Q: One arginine on a helix of the target meets two aromatic rings and two acidic side chains of the starting nanobody. The target is 2,4-dihydroxyhept-2-ene-1,7-dioic acid aldolase from Rhodobacterales.

Target sequence: MADDLSSTGRFATGQAYRYMVQLCKHFAHKIPAEVEGDTGSIRFDLGTARLTASPAELTCAVSGADAAAVATLQDIIDRHLARFAFREGFANMDWSPAA

Starting nanobody: QVQLVESGGGLVQAGGSLRLSCAASGFIDGISFTGWYRQAPGKQRELVAAIFDDGDTNYADFVKGRFTISRGNAKNTVYLQMNSLSVEDTAVYYCATGVWNKVLGYDIEYWGQGTQVTVSS

Here is the predicted structure of the unmutated complex.
């Protein structure tokens, strides 16, 4: 836990809350995922994703044991958002370097 | 291993119709979504239509009213009914399906090899 890597992704959008709920709802059928107020969480076997929705931005902090886990979590989040937000031309979040 | 097979492509005159099929086979624990994409020469691949596991559908703006995505009964098959086709619909059409992987704890995206749709004027 003290050696986990994390990365925060940002996506400027007026639909942040909607996408956060869509993400959490999608995964809740199979793994622990929940929404509380403007935040959401998803617990994968390989790490966690924590989302925060504001009127203008969706952020997602992913955390995993190593760089490969973080990269996989980033890809999972990006692929799903691309399906929900394809009308906005979304390809990927603006991810910080894993640290 | 999951395999996706597209079928139903071909040559059709403008104004005509085609029905594309995407059949998933192999060990399937559950399907999270199926999407149809297309790629015309010199263009980027673009989403055409998607159907999610809860039954919601999405369509690209260029499709509105002409195409319908649907799920087959009792089978892992998704259809794209394409009506009122024009020359600008000419492309290779691909399906992609998210399939739950219980070992990994998330869904994996699989792609078909594509089926050619050619619309003649």
């Amino acid at each position: 836990m003290a050696d986990d890597l994390s990365s925060t992704g940002r996506f400027a959008t007026g639909q942040a809350y909607r996408y956060m709920v869509q993400l959490c709802k999608h995964f809740a059928h199979k793994i622990p995922a929940e929404v509380e107020g403007d935040t959401g969480s998803i617990r994968f076997d390989l790490g966690t994703a924590r989302l925060t929705a504001s009127p203008a931005e969706l952020t997602c902090a992913v955390s995993g044991a190593d760089a490969a886990a973080v990269a996989t979590l980033q890809d999972i989040i990006d692929r799903h958002l691309a399906r929900f937000a394809f009308r906005e031309g979304f390809a990927n979040m603006d991810w910080s370097p894993a640290a | 291993q999951v395999q996706l097979v597209e079928s139903g492509g071909g040559l059709v005159q403008a104004g005509g119709s085609l029905r594309l099929s995407c059949a998933a086979s192999g060990f399937i624990d559950g399907i999270s979504f199926t999407g149809w994409y297309r790629q015309a020469p010199g263009k980027q691949r673009e989403l055409v239509a998607a159907i999610f596991d809860d039954g919601d559908t999405n369509y690209a703006d260029f499709v509105k009213g002409r195409f319908t995505i649907s799920r087959g009964n009792a089978k892992n098959t998704v259809y794209l009914q394409m009506n009122s086709l024009s020359v600008e619909d000419t492309a290779v059409y691909y399906c992609a399906t998210g399939v739950w992987n219980k070992v990994l704890g998330y869904d994996i995206e699989y792609w078909g090899q594509g089926t050619q749709v050619t619309v003649s004027s």

How do they fit together?

A: Every structure and binding effect here is a computed prediction rather than a laboratory measurement. Numbering runs sequentially along each chain, without an antibody scheme.

That arginine is Arg83, contacted by binder Phe33, Phe52, Asp107 and Glu109. In the binder's CDR3 loop, Trp100 lies against target Phe27 and Lys30, and Tyr106 against target Phe44, Leu46, Thr72 and Ile76. CDR2 and the framework reach target Phe86 and Arg87.

Q: What does the binder substitution G30D do in CDR1?

A: Computed binding goes up. Glycine has no steady contact, whereas aspartate rests against target Lys30 and forms a salt bridge with it. Binder Asp29 gains a bridge to the same lysine, so charge pairing is the likely benefit. This variant becomes the running best.

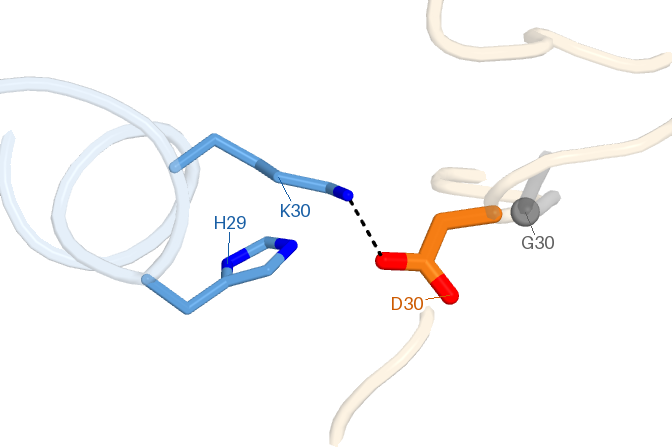
G30D near target His29 and Lys30, with the old residue gray, the new one orange and target residues blue, as in all close-ups. Throughout, dashed lines are the polar contacts of just the one model drawn; the discussion ignores those that don't recur across predictions.

Q: What about D29S in CDR1 with D56G in CDR2?

A: The pair is predicted to be tolerated, with little change, and the running best stays. Ser29 gives up the bridge to target Lys30, which suggests that bridge is dispensable. Binder position 56 has no lasting contact either way.

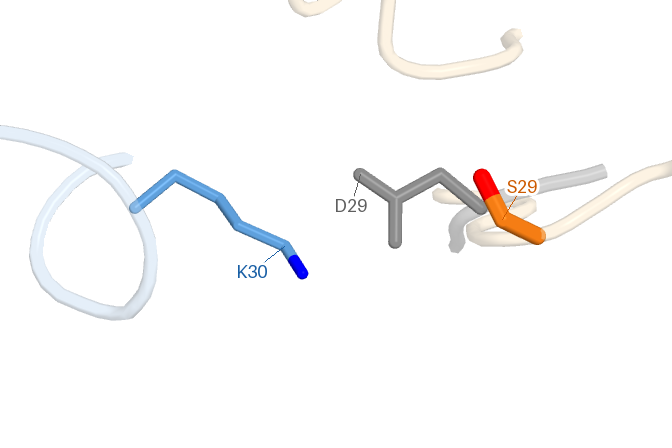
D29S beside target Lys30.

Q: And T34M in CDR1 with D107E in CDR3?

A: The modelled interaction gets weaker, so neither is kept. Glu107 retains the hydrogen bond to target His80 and the bridge to Arg83 but loses the backbone hydrogen bond to Arg79. Binder Asp29 also loses its bridge, while position 34 stays off the target. The longer acid may shift the loop, though Met34 could share the blame.

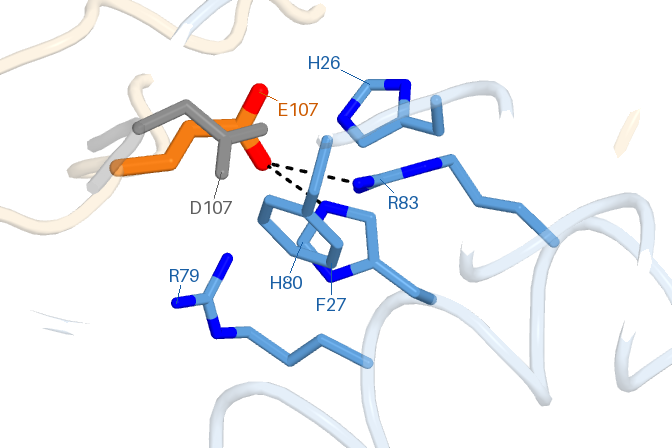
D107E among target His26, Phe27, Arg79, His80 and Arg83.

Q: How does W100D in CDR3 fare?

A: Computed binding goes down sharply. In the running best, tryptophan covers target Phe27, Lys30 and Ile31, and without it the nanobody cannot be placed reliably. A small charged group probably cannot replace that broad nonpolar surface.

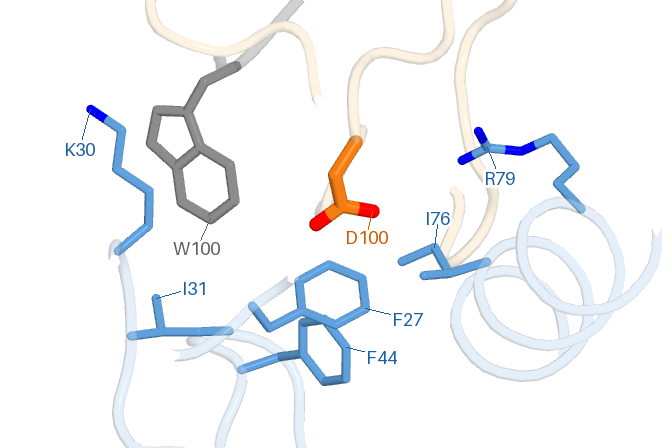
W100D laid onto the earlier design's pose, near target Phe27, Lys30 and Ile31.

Q: What happens with F52Y in CDR2?

A: This variant is far inferior by the score. Phenylalanine sits against target Arg83 and Phe84, while the tyrosine variant has no dependable pose. The contacts do not explain why one hydroxyl costs so much here.

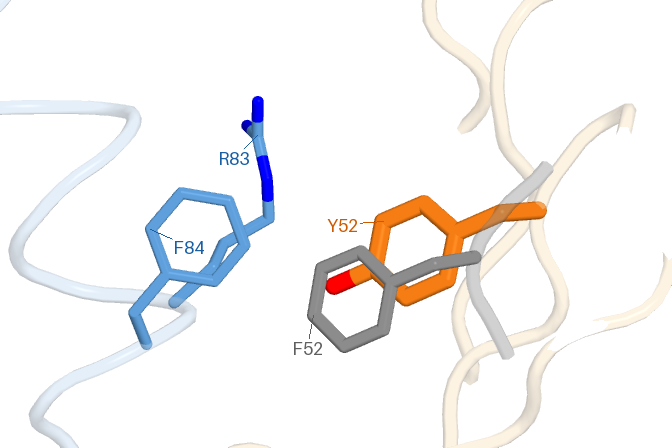
F52Y beside target Arg83 and Phe84.

Q: What of Y59L in CDR2 with Y106W in CDR3?

A: The modelled interface deteriorates greatly, leaving the placement uncertain. Binder Tyr59 has a backbone hydrogen bond to target Arg87, and Tyr106 occupies the largely nonpolar patch around target Phe44. Tryptophan may be too bulky there, but the two effects cannot be separated.

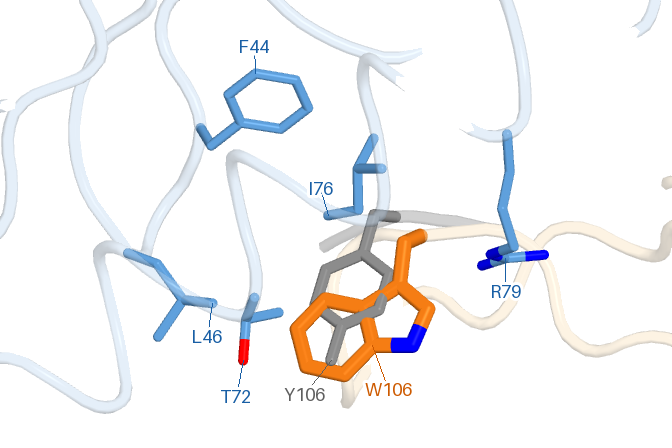
Y106W near target Phe44, Leu46, Thr72 and Ile76.

Q: And D30K in CDR1?

A: It is predicted to be very damaging. The aspartate that pairs with target Lys30 becomes a positive residue, and no convincing pose emerges. Repulsion between the two lysines would fit both this result and the gain from G30D.

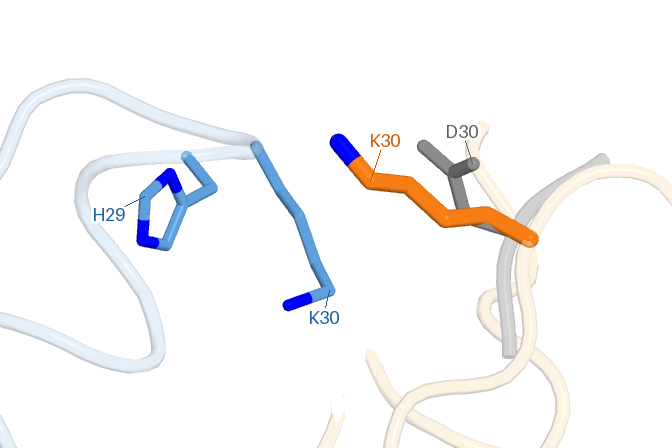
Binder D30K near target His29 and Lys30.

Q: What does S32T in CDR1 do together with F52Y?

A: The modelled interface improves, and both enter the running best. Thr32 only grazes target His26, as serine does, and Tyr52 keeps the ring contacts with target Arg83 and Phe84. Binder Asp107 gains a hydrogen bond to His26, while Asp29 loses its bridge and Asp30 its packing against target Lys30. Since F52Y alone is damaging, Thr32 appears to change how tyrosine is accommodated, although its effect alone is unknown.

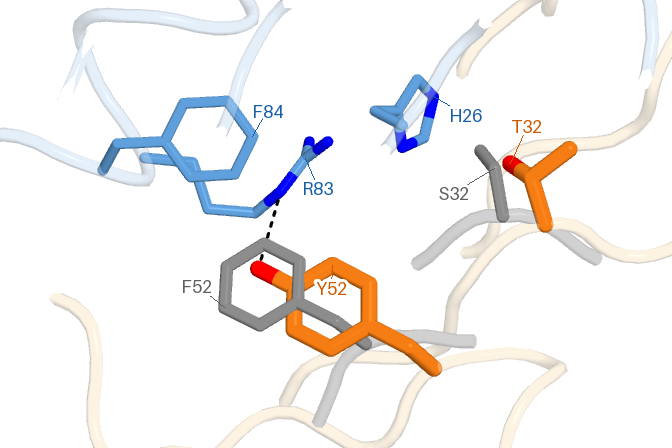
F52Y and S32T with target His26, Arg83 and Phe84.

Q: How about D53N in CDR2 with Y106S?

A: The modelled interaction gets much weaker. In the running best, Asp53 hydrogen-bonds to target His29 and Tyr106 covers the Phe44 patch, but this variant finds no clear placement. Serine probably leaves the patch bare, though Asn53 may contribute.

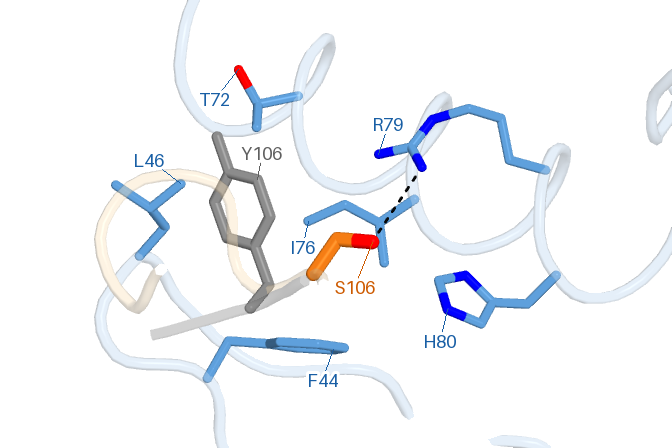
Y106S near target Phe44, Leu46, Thr72 and Ile76.

Q: And L104D with Y106F, both in CDR3?

A: Computed binding goes down steeply, with no trustworthy pose. Binder Leu104 only brushes target Asp45, but an acid there might be repelled. Phenylalanine keeps the ring used at the Phe44 patch and drops the hydroxyl. Either substitution could be responsible.

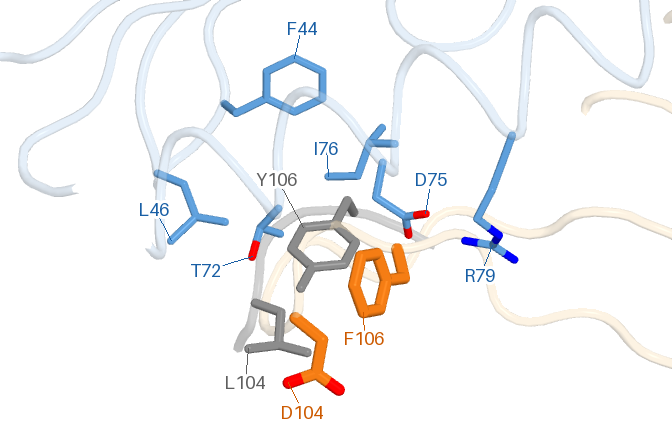
Y106F and L104D with target Phe44, Leu46, Thr72, Asp75 and Ile76.

Q: What follows from N58D in CDR2?

A: The variant is superior by the score and becomes the running best. Asparagine makes only glancing contact with target Arg83, Phe86 and Arg87. Aspartate settles against Phe86 and bridges to Arg87, apparently adding a complementary charge in nearly the same shape.

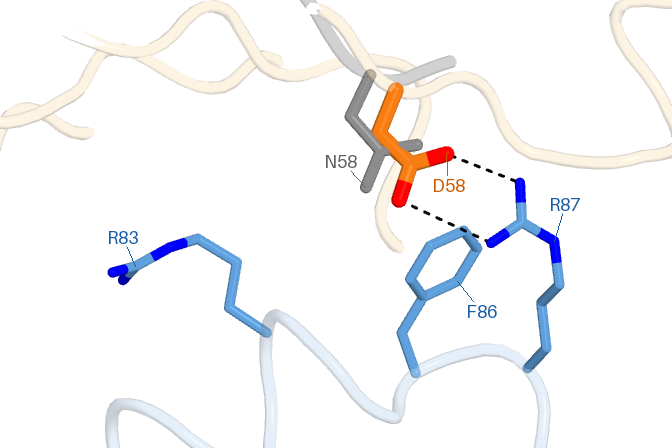
N58D beside target Arg83, Phe86 and Arg87.

Q: What about Y52F with I108Y in CDR3?

A: Together they are predicted to be highly damaging, and the pose becomes uncertain. Binder Tyr52 now hydrogen-bonds to target Arg83 as well as lying against it and Phe84, and phenylalanine lacks the hydroxyl. Binder Ile108 has no steady target contact, but a larger ring might disturb its loop. Neither cause is isolated.

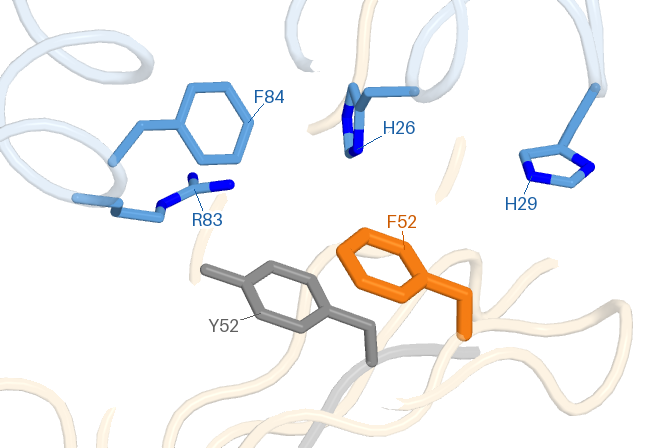
Y52F near target His26, His29, Arg83 and Phe84.

Q: And L104T by itself?

A: The modelled interface deteriorates severely, with no reliable arrangement of the chains. Leucine's faint contact with target Asp45 does not explain this. It may instead support the shape of CDR3.

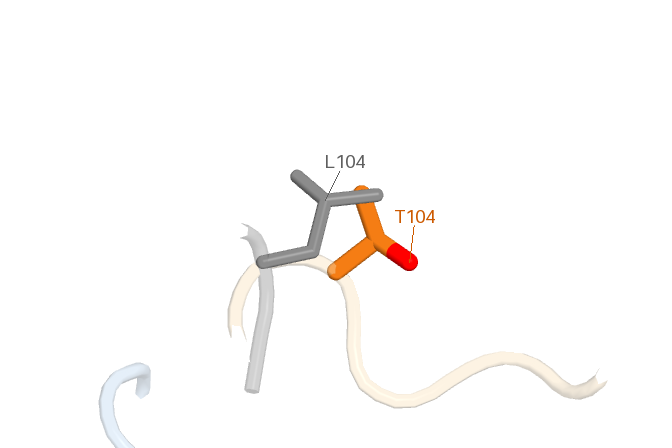
L104T, with no target residue close enough to be drawn.

Q: How does Y106K fare?

A: Computed binding goes down a long way. Tyrosine spans target Phe44, Leu46, Thr72 and Ile76, whereas the lysine variant has no settled placement. A flexible, charged chain seems a poor replacement for a ring on this surface.

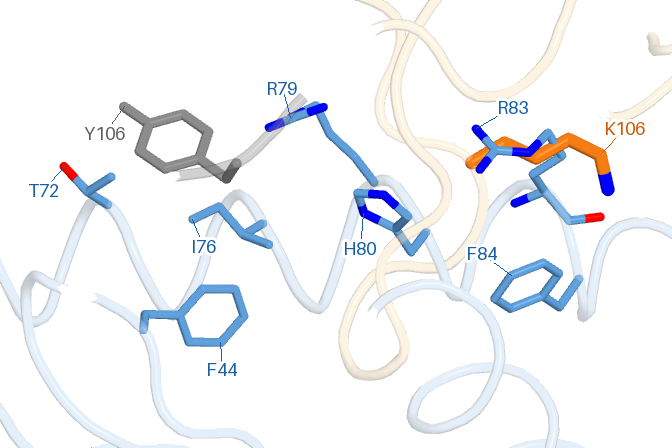
Y106K laid onto the earlier design's pose, near target Phe44, Thr72, Ile76 and Arg79.

Q: What does D58E do?

A: The modelled interaction gets weaker, so Asp58 stays. Glutamate keeps the bridge to target Arg87 but no longer rests on Phe86, suggesting that length matters as well as charge.

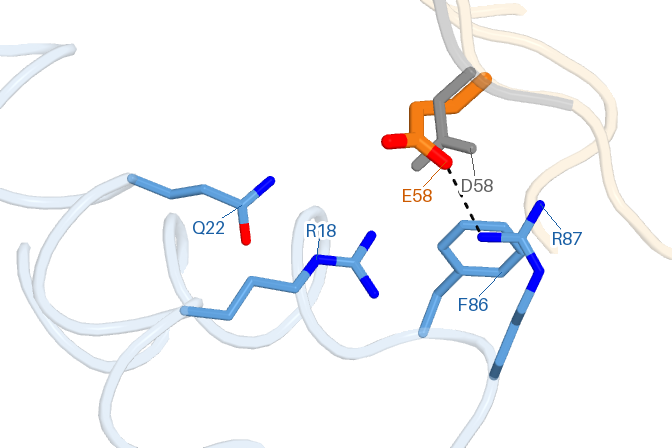
D58E with target Arg18, Gln22, Phe86 and Arg87.

Q: And T34S in CDR1 with E109D in CDR3?

A: Computed binding goes up, and both are carried forward. Like glutamate, Asp109 lies against target Arg79 and bridges to Arg79 and Arg83. Binder position 34 still has no steady contact, and Tyr52 loses a hydrogen bond to Arg83. These contacts neither explain the gain nor show which substitution supplies it.

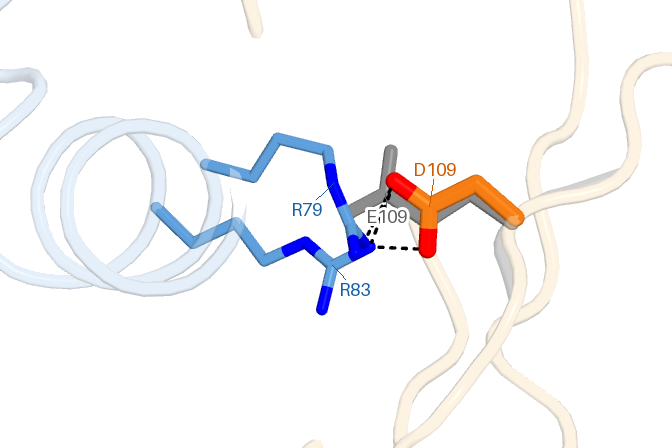
E109D beside target Arg79 and Arg83.

Q: What happens with D54W in CDR2 and D107Q?

A: The variant is far inferior by the score and cannot be positioned with confidence. Binder Asp54 bridges to target Lys25, while Asp107 hydrogen-bonds to target His26 and His80 and has a backbone bond to Arg79. Losing either acid could hurt on so basic a surface.

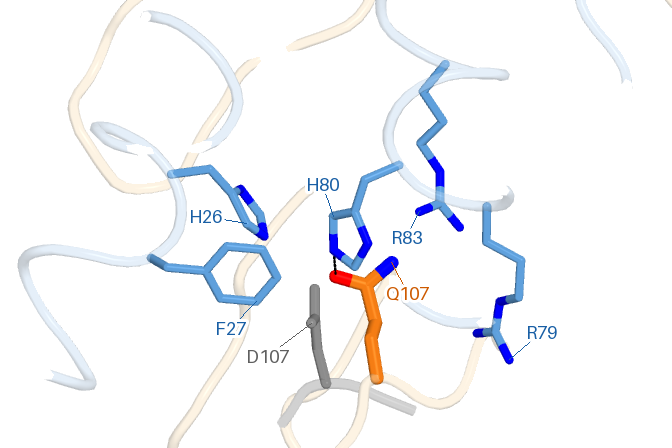
D107Q among target His26, Phe27, Arg79, His80 and Arg83.

Q: And D58E with D109V?

A: The modelled interaction gets far weaker, and the pose is unresolved. Binder Asp58 contacts target Phe86 and Arg87, and Asp109 bridges to Arg79 and Arg83, which valine cannot do. D58E alone costs less in an earlier background, so losing those bridges probably adds to the damage.

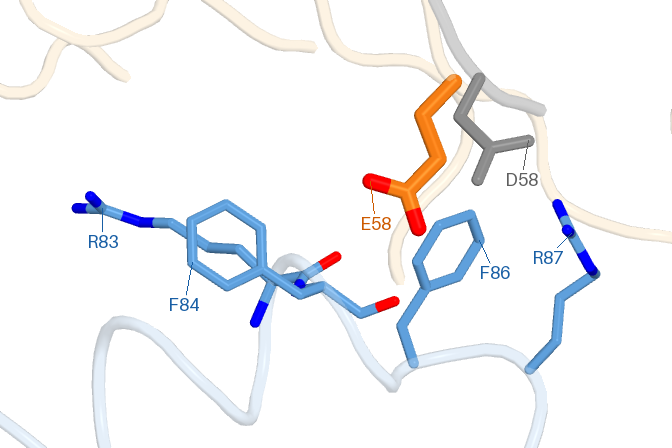
D58E laid onto the earlier design's pose, near target Arg83, Phe84, Phe86 and Arg87.

Q: Which design is best overall?

A: The one carrying G30D, S32T, T34S, F52Y, N58D and E109D. It is far superior to the start by the score, and its interface is predicted with confidence.

Final sequence: QVQLVESGGGLVQAGGSLRLSCAASGFIDDITFSGWYRQAPGKQRELVAAIYDDGDTDYADFVKGRFTISRGNAKNTVYLQMNSLSVEDTAVYYCATGVWNKVLGYDIDYWGQGTQVTVSS

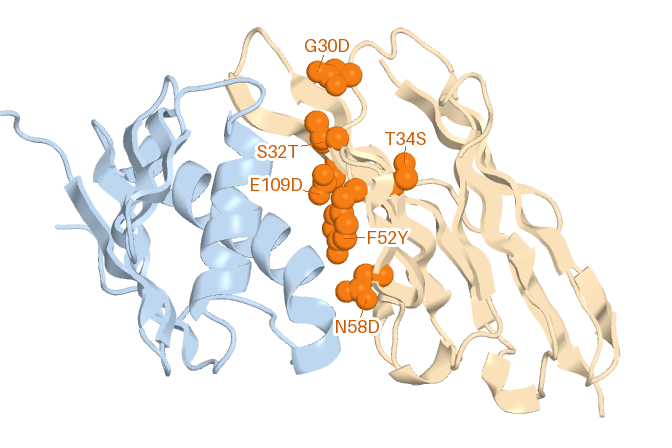
The final complex, with the target pale blue, the binder pale orange and side chains that differ from the start as orange spheres.

Q: So what does this target want from a binder?

A: The predictions favor aromatic rings on its nonpolar patches: binder Trp100 on target Phe27, Lys30 and Ile31, and Tyr106 on Phe44, Leu46, Thr72 and Ile76. Binder Tyr52, favored in company with Thr32, lies on target Phe84 and hydrogen-bonds to the backbone of Arg83. Binder Phe33 and Leu47 cover target Arg83 and Phe86, respectively.

They also favor acids facing the target's basic residues. Binder Asp30 pairs with target Lys30, Asp54 with Lys25, Asp58 and Asp61 with Arg87, and Asp109 with Arg79 and Arg83, while Asp107 bonds to His26 and His80. Designs with aspartate outrank those with glutamate at binder positions 58, 107 and 109, though only 58 is compared in isolation.

The predictions argue against charged replacements for binder Trp100 or Tyr106, lysine at position 30, and threonine in place of Leu104, which seems to matter despite scarcely reaching the target.